The target is DSM104440_03682, a bacterial protein of the UPF0250 family, and the sequence used here may be one domain of it. The site spans a helix, several strands and nearby loops, and the binder is a nanobody.

Target sequence: MQSPPDPSQSPLQFPTVFPIKVMGRREDGFAQVVSEITLKHAPDFHPETIEMRSSKNGRYISFTVTINAKSREQLDALYSELSKHPMVLMVL

Starting nanobody: QLQLVESGGGLVQAGGSMRLSCAASGTIDDYLMGWHRQAPGKQRELVAKIGNYITEYDDSVKGRFTISRDNTKNTVYLQMNSLKVEDTAVYYCAAATVLEGDFAYWGQGTQVTVSS

A model of the two together, with the target as the first chain:
Amino acid sequence: MQSPPDPSQSPLQFPTVFPIKVMGRREDGFAQVVSEITLKHAPDFHPETIEMRSSKNGRYISFTVTINAKSREQLDALYSELSKHPMVLMVL
Amino acid sequence: QLQLVESGGGLVQAGGSMRLSCAASGTIDDYLMGWHRQAPGKQRELVAKIGNYITEYDDSVKGRFTISRDNTKNTVYLQMNSLKVEDTAVYYCAAATVLEGDFAYWGQGTQVTVSS
Repeated sequence: MQSPPDPSQSPLQFPTVFPIKVMGRREDGFAQVVSEITLKHAPDFHPETIEMRSSKNGRYISFTVTINAKSREQLDALYSELSKHPMVLMVL
Repeated sequence: QLQLVESGGGLVQAGGSMRLSCAASGTIDDYLMGWHRQAPGKQRELVAKIGNYITEYDDSVKGRFTISRDNTKNTVYLQMNSLKVEDTAVYYCAAATVLEGDFAYWGQGTQVTVSS
């Protein structure tokens, strides 16, 4: 970005506790896929801490994975792999 | 049902700056937020979108426009710098749901007119 940073957005300082929301259709294996990808990029992640929410009609599910993020490169890689997975409709 | 109201549009000279705001009627934490625009006689096009970490811009606005969000105020912003006549359009705030992967909630739009 060629313009100055927006002063209303603080740069991330690492390490930081960082929650990531991963949303998709309710399918068998989706939680395991999210856990496996998160562990690949954040080996200190505890899968038992995953938070789950479902849509009112039960067709969609979101997981929140909370990691101890150690660098921007780690977050970029994790977001990229999650976003590319066919079960994942949206990563926030 | 999320309602979105844009503000901040108007008339500006080329090379100038303008900041658009989008106020949401409820929590935006779980929404992908975006700005789209529609110039006269053209299809609506995505300008920028923002999650909680990643932002993405159309190539025509990179380096000139900045999208940001303040979840505590349920508000999304578009800072537009180095405006060109080609940026003249109605600008719409939008929010995407997990159901479609697409933007499902739209504001009514705010006019931005860039004069030479």

All structures are computed, and whether a replacement helps or hurts binding is a prediction that no experiment has checked. Residues are numbered sequentially along each chain, not by an antibody scheme.

At the start, the nanobody uses all three of its binding loops. In CDR1, Asp30 forms salt bridges with target Lys21 and Arg53, and Leu32 rests on target Met90. In CDR2, Asn52 meets target Leu92, Ile54 meets target Tyr79, and Tyr53 lies against the helix and target Leu12 and Phe18. In CDR3, Val98 and Leu99 both contact target Tyr60. Each variant is made from the working design, the best so far, and ranked against it by predicted binding.

## Variant 1: position 51

The replacement p.Gly51Asp ranks far worse than the starting design. Gly51, in CDR2, only grazes target Leu92, and with aspartate there the nanobody cannot be placed reliably on the target. There may be little room for a side chain here, particularly a charged one beside a nonpolar leucine.

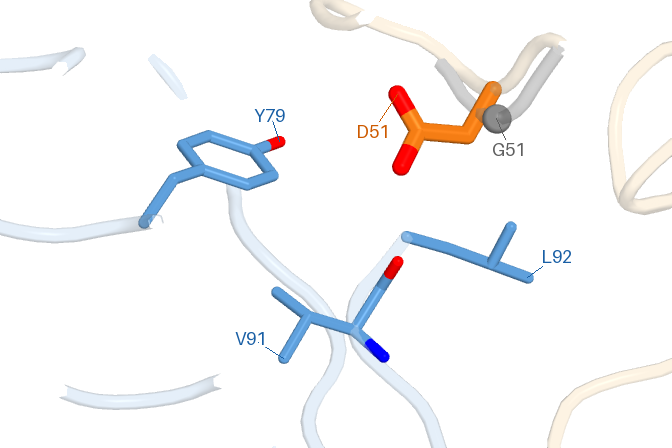
The p.Gly51Asp site, with the old residue in gray, the new side chain in orange, and target Tyr79, Val91 and Leu92 in blue. Throughout, dashed lines are the polar contacts of just the one model drawn; the discussion ignores those that don't recur across predictions.

## Variant 2: position 53

With p.Tyr53Arg, the design ranks far worse. The tyrosine nestles among target Leu12, Phe18, Leu75 and Tyr79 and hydrogen-bonds to Asp76, whereas arginine yields no dependable complex. Although arginine could in principle pair with Asp76, this largely hydrophobic patch probably needs an aromatic ring.

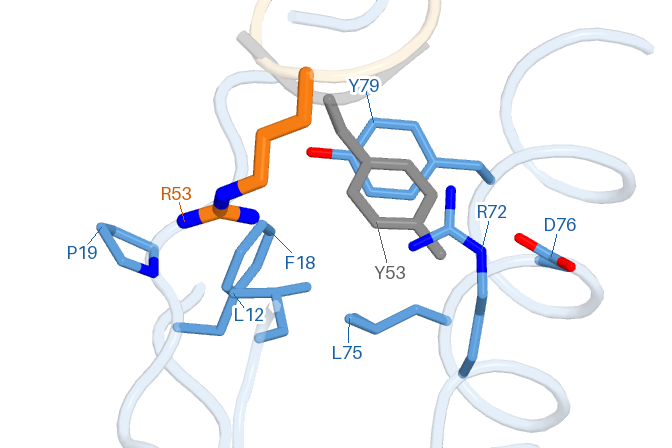
The p.Tyr53Arg variant laid onto the earlier pose, near target Leu12, Phe18, Leu75, Asp76 and Tyr79.

## Variant 3: positions 32, 54 and 100

The combination p.Leu32Met/p.Ile54Leu/p.Glu100Asp ranks better and becomes the working design. Met32 keeps the contact with target Met90 and also reaches Leu92. Leu54 stays on target Tyr79 and adds Gln2, while binder residue 100 has no lasting contact before or after. The nanobody shifts, so that its Val98 leaves target Tyr60 and gains Ser62, Met90 and Leu92. Fuller hydrophobic packing on the strands may explain the gain, but no single replacement can be credited.

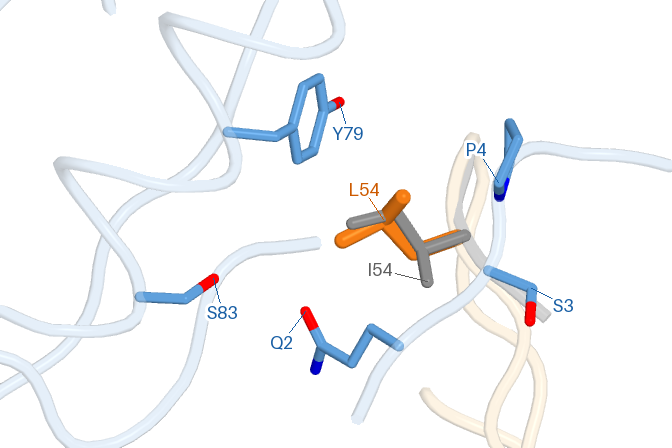
The p.Ile54Leu replacement beside target Gln2, Tyr79 and Ser83.

## Variant 4: position 99

The ranking is essentially unchanged by p.Leu99Phe, so leucine stays. In the working design, Leu99 lies along target Arg53, Ser54, Ser55 and Ile61. Phenylalanine sits on target Tyr60 instead, and in the shifted pose binder Val98 also returns to Tyr60, giving up Ser62, Met90 and Leu92. One packing arrangement seems to be traded for another of similar worth.

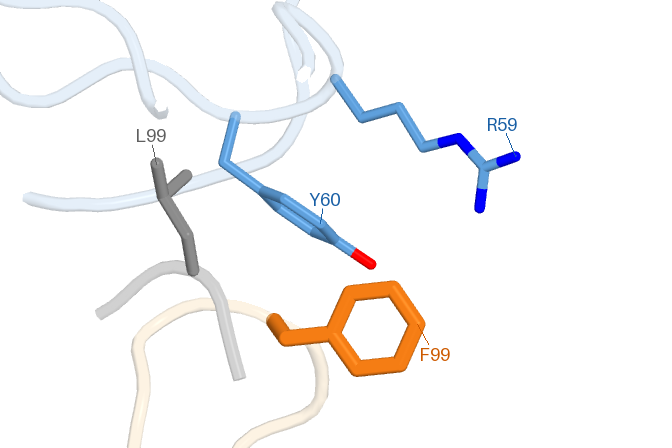
The p.Leu99Phe site near target Arg59 and Tyr60, with the old binder laid onto the new pose.

## Variant 5: positions 53, 54 and 101

Together, p.Tyr53Asp/p.Leu54Ile/p.Gly101Ile rank far worse. Beforehand, Tyr53 fills its hydrophobic patch, Leu54 touches target Gln2 and Tyr79, and Gly101 in CDR3 skims target Tyr60. Afterwards no trustworthy pose emerges. Asp53 is a natural suspect, since it removes the ring and would bring a negative charge near target Asp76, but this variant cannot separate the replacements.

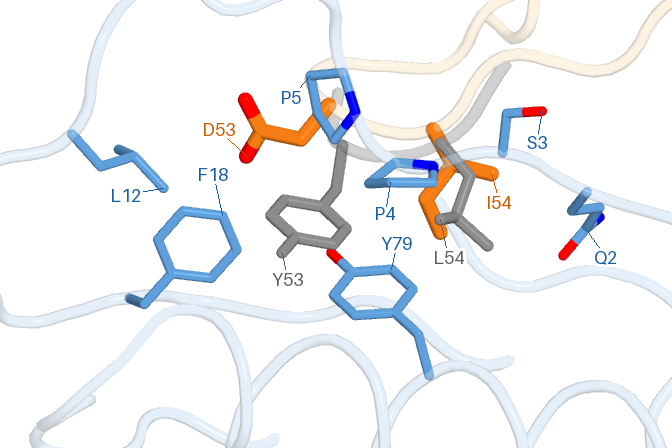
The p.Tyr53Asp/p.Leu54Ile replacements laid onto the earlier pose, with target Gln2, Leu12, Phe18 and Tyr79.

## Variant 6: position 32

The p.Met32Ile variant ranks worse. Methionine spans target Met90 and Leu92, while isoleucine reaches only Met90. A new hydrogen bond from binder Thr55 to the backbone of target Ser3 does not make up the difference. Both side chains are hydrophobic, so the longer, flexible shape of methionine is probably what matters.

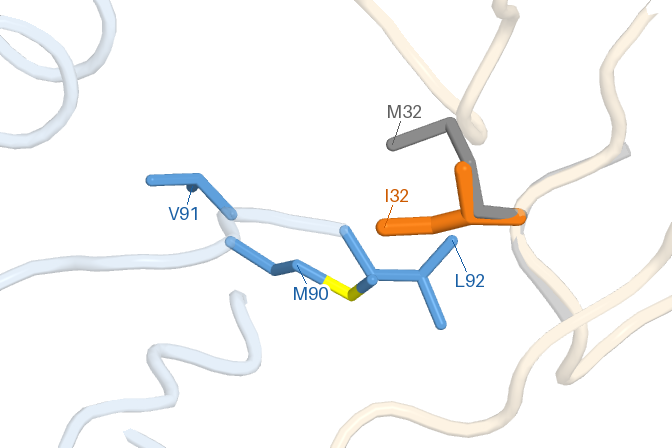
The p.Met32Ile replacement against target Met90, Val91 and Leu92.

## Variant 7: position 52

Introducing p.Asn52Val gives a design that ranks better, and it is carried forward. Old and new residues both lean on target Leu92, and the only difference elsewhere is that binder Val98 loses target Met23. The likely benefit is chemical: valine offers leucine a nonpolar surface, whereas an amide pays a price for being shielded from water.

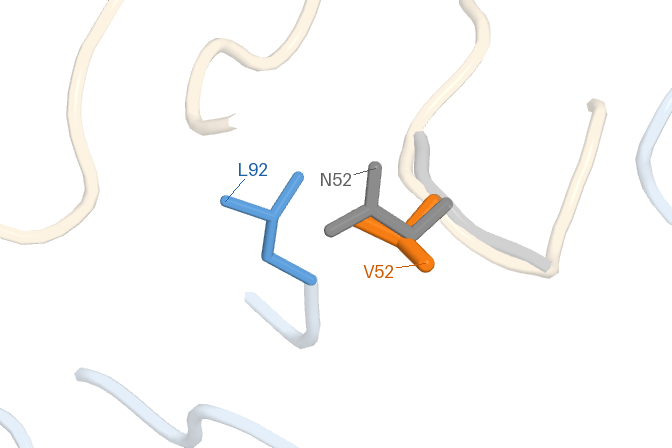
The p.Asn52Val replacement next to target Leu92.

## Variant 8: position 32

The design carrying p.Met32Phe ranks far worse. Phenylalanine still touches target Met90 and Leu92, but the nanobody moves. Its Val98 loses target Ser62 and Leu92 and picks up Met23, while its Leu99 gains target Tyr60 and Ser62. The rigid ring may push CDR3 out of a better arrangement, so it pays to look beyond the replaced residue.

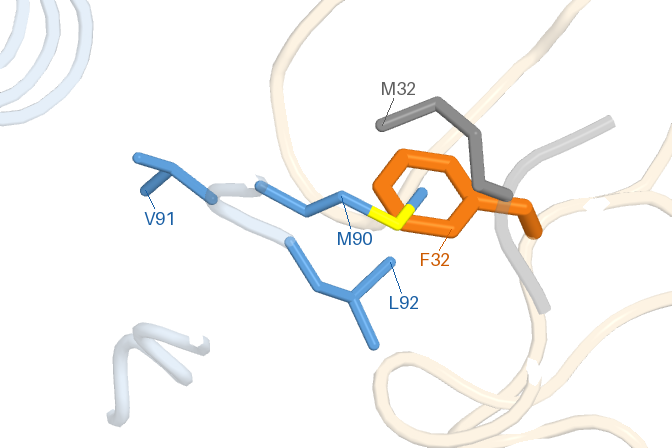
The p.Met32Phe replacement beside target Met90, Val91 and Leu92.

## Variant 9: positions 32, 54 and 99

The set p.Met32Lys/p.Leu54Arg/p.Leu99Tyr ranks far worse. In the working design, Met32 covers target Met90 and Leu92, Leu54 covers target Tyr79, and Leu99 runs along target Arg53 to Ser55. The variant has no reliable pose to inspect. Placing positive charges at two hydrophobic contacts is a plausible cause, though the larger residue at 99 could contribute.

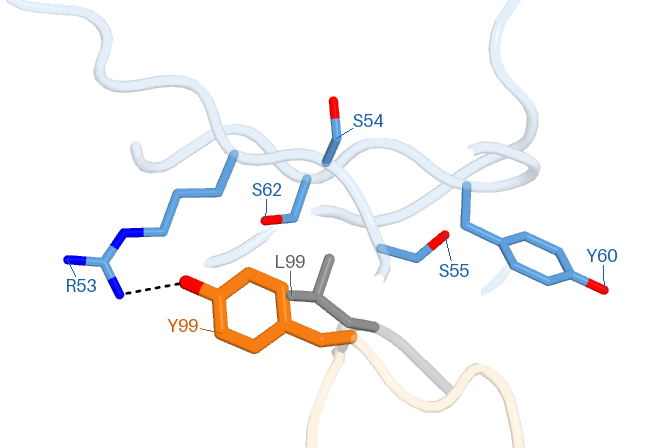
The p.Leu99Tyr replacement with target Arg53, Ser54, Ser55, Tyr60 and Ser62.

## Variant 10: positions 50, 53 and 98

With p.Ile50Asn/p.Tyr53Arg/p.Val98Ile, the nanobody ranks far worse. Ile50 has no persistent target contact, but Tyr53 by now hydrogen-bonds to target Arg72 as well as Asp76, and Val98 sits among target Lys21, Ser62, Met90 and Leu92. No convincing complex is found after the change. Arg53 is already damaging alone in variant 2 and could suffice here, so little is learned about its companions.

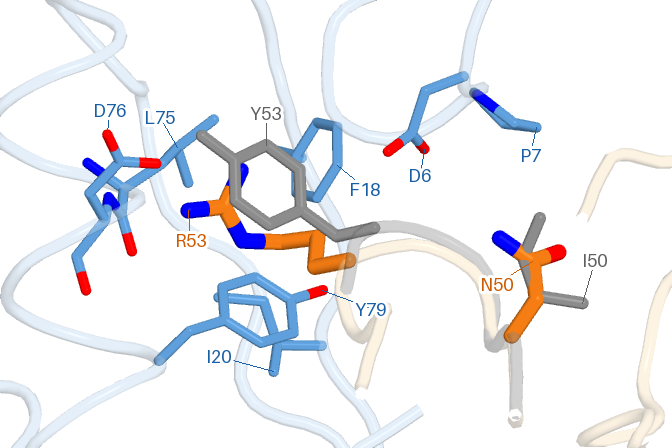
The p.Ile50Asn/p.Tyr53Arg replacements laid onto the earlier pose, near target Phe18, Leu75, Asp76 and Tyr79.

## Variant 11: positions 52, 56 and 101

The variant p.Val52Asn/p.Glu56Asp/p.Gly101Leu ranks worse. Unlike Glu56, Asp56 engages the target, hydrogen-bonding to the backbone of Met1 and Gln2. Leu101 presses on target Met23, Tyr60 and Leu89, where glycine hardly made contact. The pose shifts, and binder Val98 exchanges target Ser62 for Met23. Asn52 still meets target Leu92 but undoes an earlier gain, which may outweigh the additions. Contacts with a chain end, which is often mobile, may also be worth little.

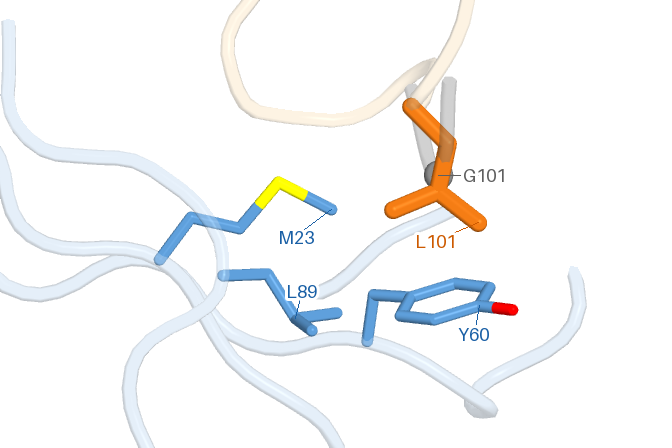
The p.Gly101Leu replacement among target Met23, Tyr60 and Leu89.

## Variant 12: position 54

On its own, p.Leu54Val ranks worse. Valine keeps the contact with target Tyr79 and even adds Gln2, so the contacts do not explain the result. Perhaps the longer leucine fits the tyrosine ring more closely.

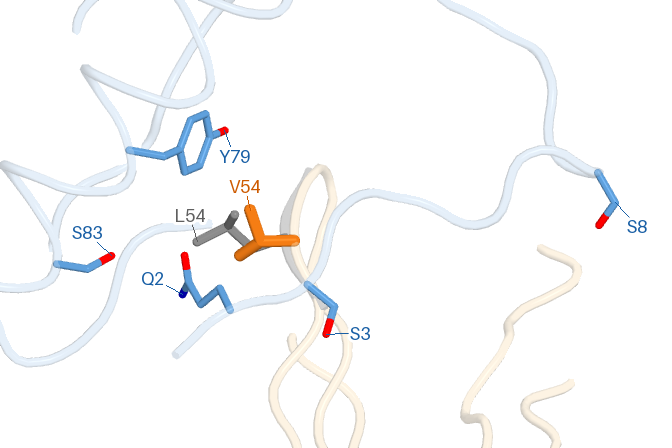
The p.Leu54Val replacement near target Gln2, Tyr79 and Ser83.

## Variant 13: positions 50, 96 and 100

Combining p.Ile50Thr/p.Ala96Gly/p.Asp100Gly makes the design rank far worse. Binder residue 50 has no stable contact in either form. Ala96 loses a faint touch on target Met90, and residue 100 swaps glancing contacts with target Met23 and Met90 for one with Tyr60. Such small changes do not account for the drop. Two new glycines may loosen CDR3, or threonine may weaken the nanobody's own packing.

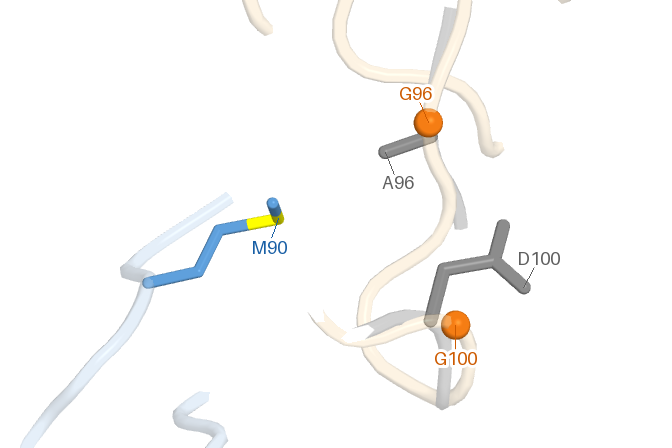
The p.Ala96Gly/p.Asp100Gly replacements with target Met90.

## Variant 14: position 53

The replacement p.Tyr53Trp ranks better and joins the working design. Tryptophan retains the packing with target Leu12, Phe18, Leu75 and Tyr79 and the hydrogen bond to Asp76. It lies against target Arg72 instead of hydrogen-bonding to it, and binder Val52 now reaches target Phe18. The larger ring probably fills the patch more fully, while its NH can serve as the donor that the tyrosine hydroxyl was.

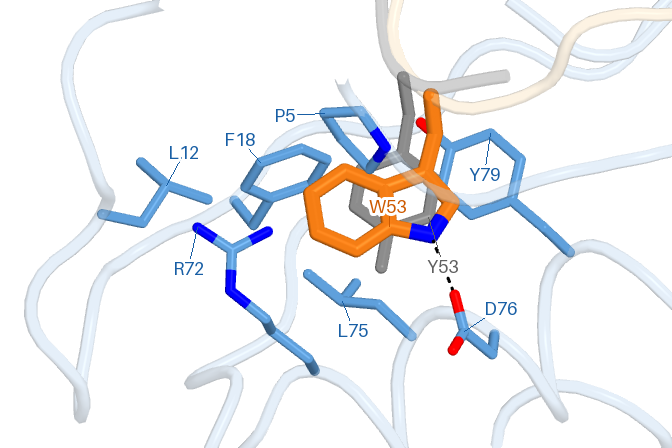
The p.Tyr53Trp replacement among target Leu12, Phe18, Arg72, Leu75, Asp76 and Tyr79.

## Variant 15: positions 32, 53 and 54

Made together, p.Met32Glu/p.Trp53Tyr/p.Leu54Arg rank far worse. In a shifted pose, Glu32 keeps target Met90 but loses Leu92, Tyr53 lacks the packing on target Arg72, and Val52 parts from target Phe18. Arg54 stays on target Tyr79 and adds a hydrogen bond to Ser83. That bond apparently cannot offset a smaller ring and two charges on nonpolar surfaces, although the share of each is unknown.

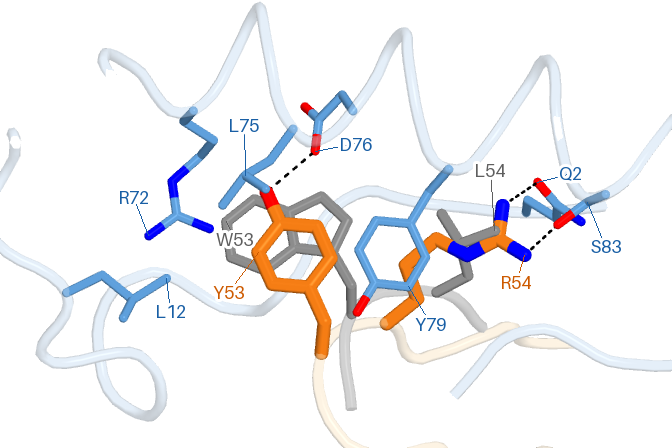
The p.Trp53Tyr/p.Leu54Arg replacements with target Arg72, Asp76, Tyr79 and Ser83.

## Variant 16: position 53

The p.Trp53Asp variant ranks far worse. Tryptophan covers the patch around target Phe18 and Leu75, and with aspartate the modelled nanobody finds no settled position. This isolates the residue suspected in variant 5. A short carboxylate offers little hydrophobic surface and probably repels target Asp76.

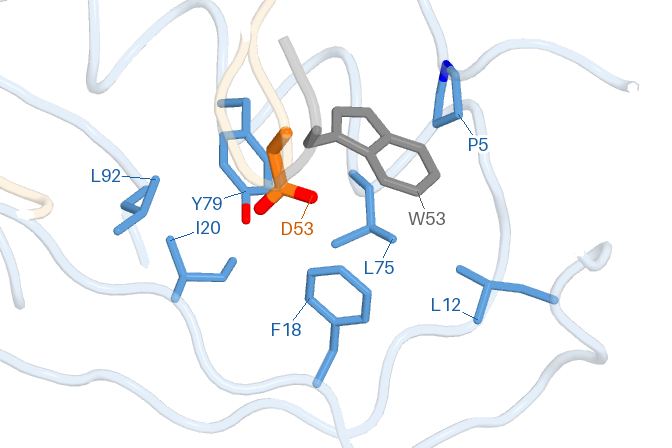
The p.Trp53Asp variant laid onto the earlier pose, near target Leu12, Phe18, Leu75 and Tyr79.

## Variant 17: position 32

With p.Met32Glu alone, the design ranks far worse. Methionine bridges target Met90 and Leu92, while glutamate leaves the pose uncertain, presumably because burying a charge there is costly. Since isoleucine and phenylalanine also fall short, this position seems to select for shape as well as hydrophobicity.

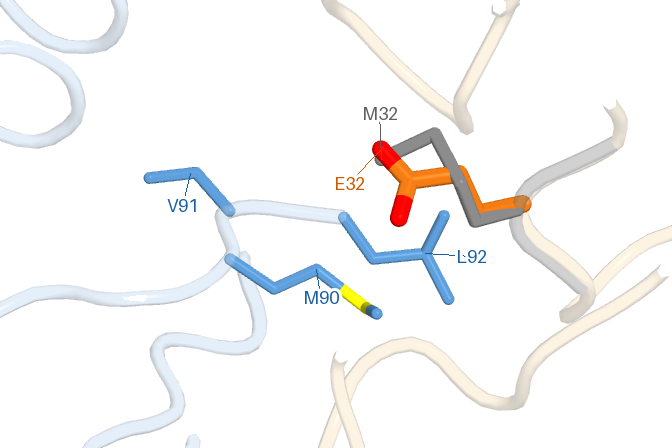
The p.Met32Glu variant laid onto the earlier pose, beside target Met90, Val91 and Leu92.

## Variant 18: position 98

After p.Val98Ser, the nanobody ranks far worse. Valine contacts target Lys21, Ser62, Met90 and Leu92, whereas serine meets only Met23. The losses spread, as binder Val52 leaves target Phe18 and binder Leu99 leaves target Ser54 and Ser55. Valine appears to seat CDR3 on the strands in a way that a small polar residue cannot.

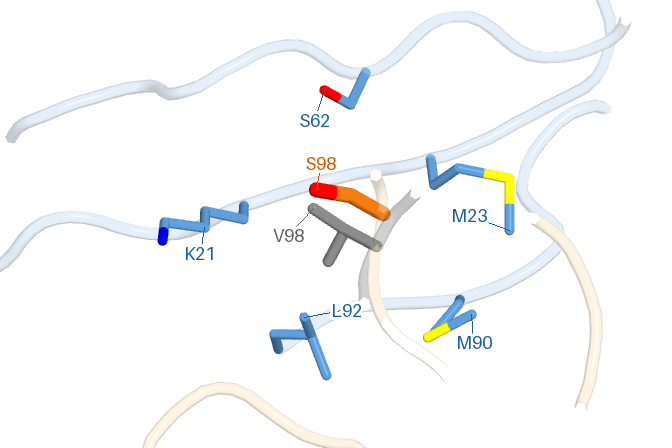
The p.Val98Ser replacement with target Lys21, Met23, Ser62, Met90 and Leu92.

## The resulting design

The best design overall is variant 14, which carries p.Leu32Met/p.Asn52Val/p.Tyr53Trp/p.Ile54Leu/p.Glu100Asp. It ranks far better than the start in predicted binding, and its interface is modelled with confidence.

Final nanobody: QLQLVESGGGLVQAGGSMRLSCAASGTIDDYMMGWHRQAPGKQRELVAKIGVWLTEYDDSVKGRFTISRDNTKNTVYLQMNSLKVEDTAVYYCAAATVLDGDFAYWGQGTQVTVSS

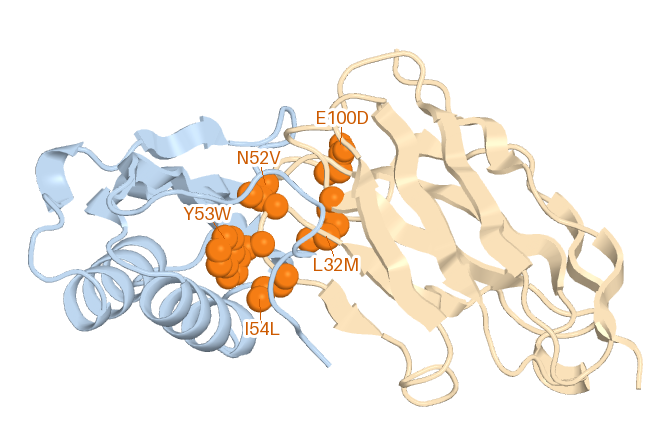
The whole final complex, with the target in pale blue, the binder in pale orange and the side chains that differ from the start as orange spheres.

## What this target wants

The predictions favor a hydrophobic interface with a large aromatic residue at binder position 53. Tryptophan does better than tyrosine there, lying among target Leu12, Phe18, Arg72, Leu75 and Tyr79 while hydrogen-bonding to Asp76. Beside it, they favor nonpolar valine over asparagine at 52, facing target Phe18 and Leu92, and leucine over valine at 54, facing target Tyr79.

On the strands, target Met90 and Leu92 are best served by a flexible methionine at binder position 32 and a compact valine at 98. Position 99 accepts leucine or phenylalanine. Binder Asp30 keeps its salt bridge to target Lys21, though no variant tests its value.

The predictions argue against charged residues at binder positions 32 and 53, isoleucine or phenylalanine at 32, aspartate in place of Gly51, and serine at 98. Extra glycines in CDR3 are suspect too, but are tried only in combination. Added contacts at the rim are no assurance of better predicted binding, particularly when the central packing is disturbed.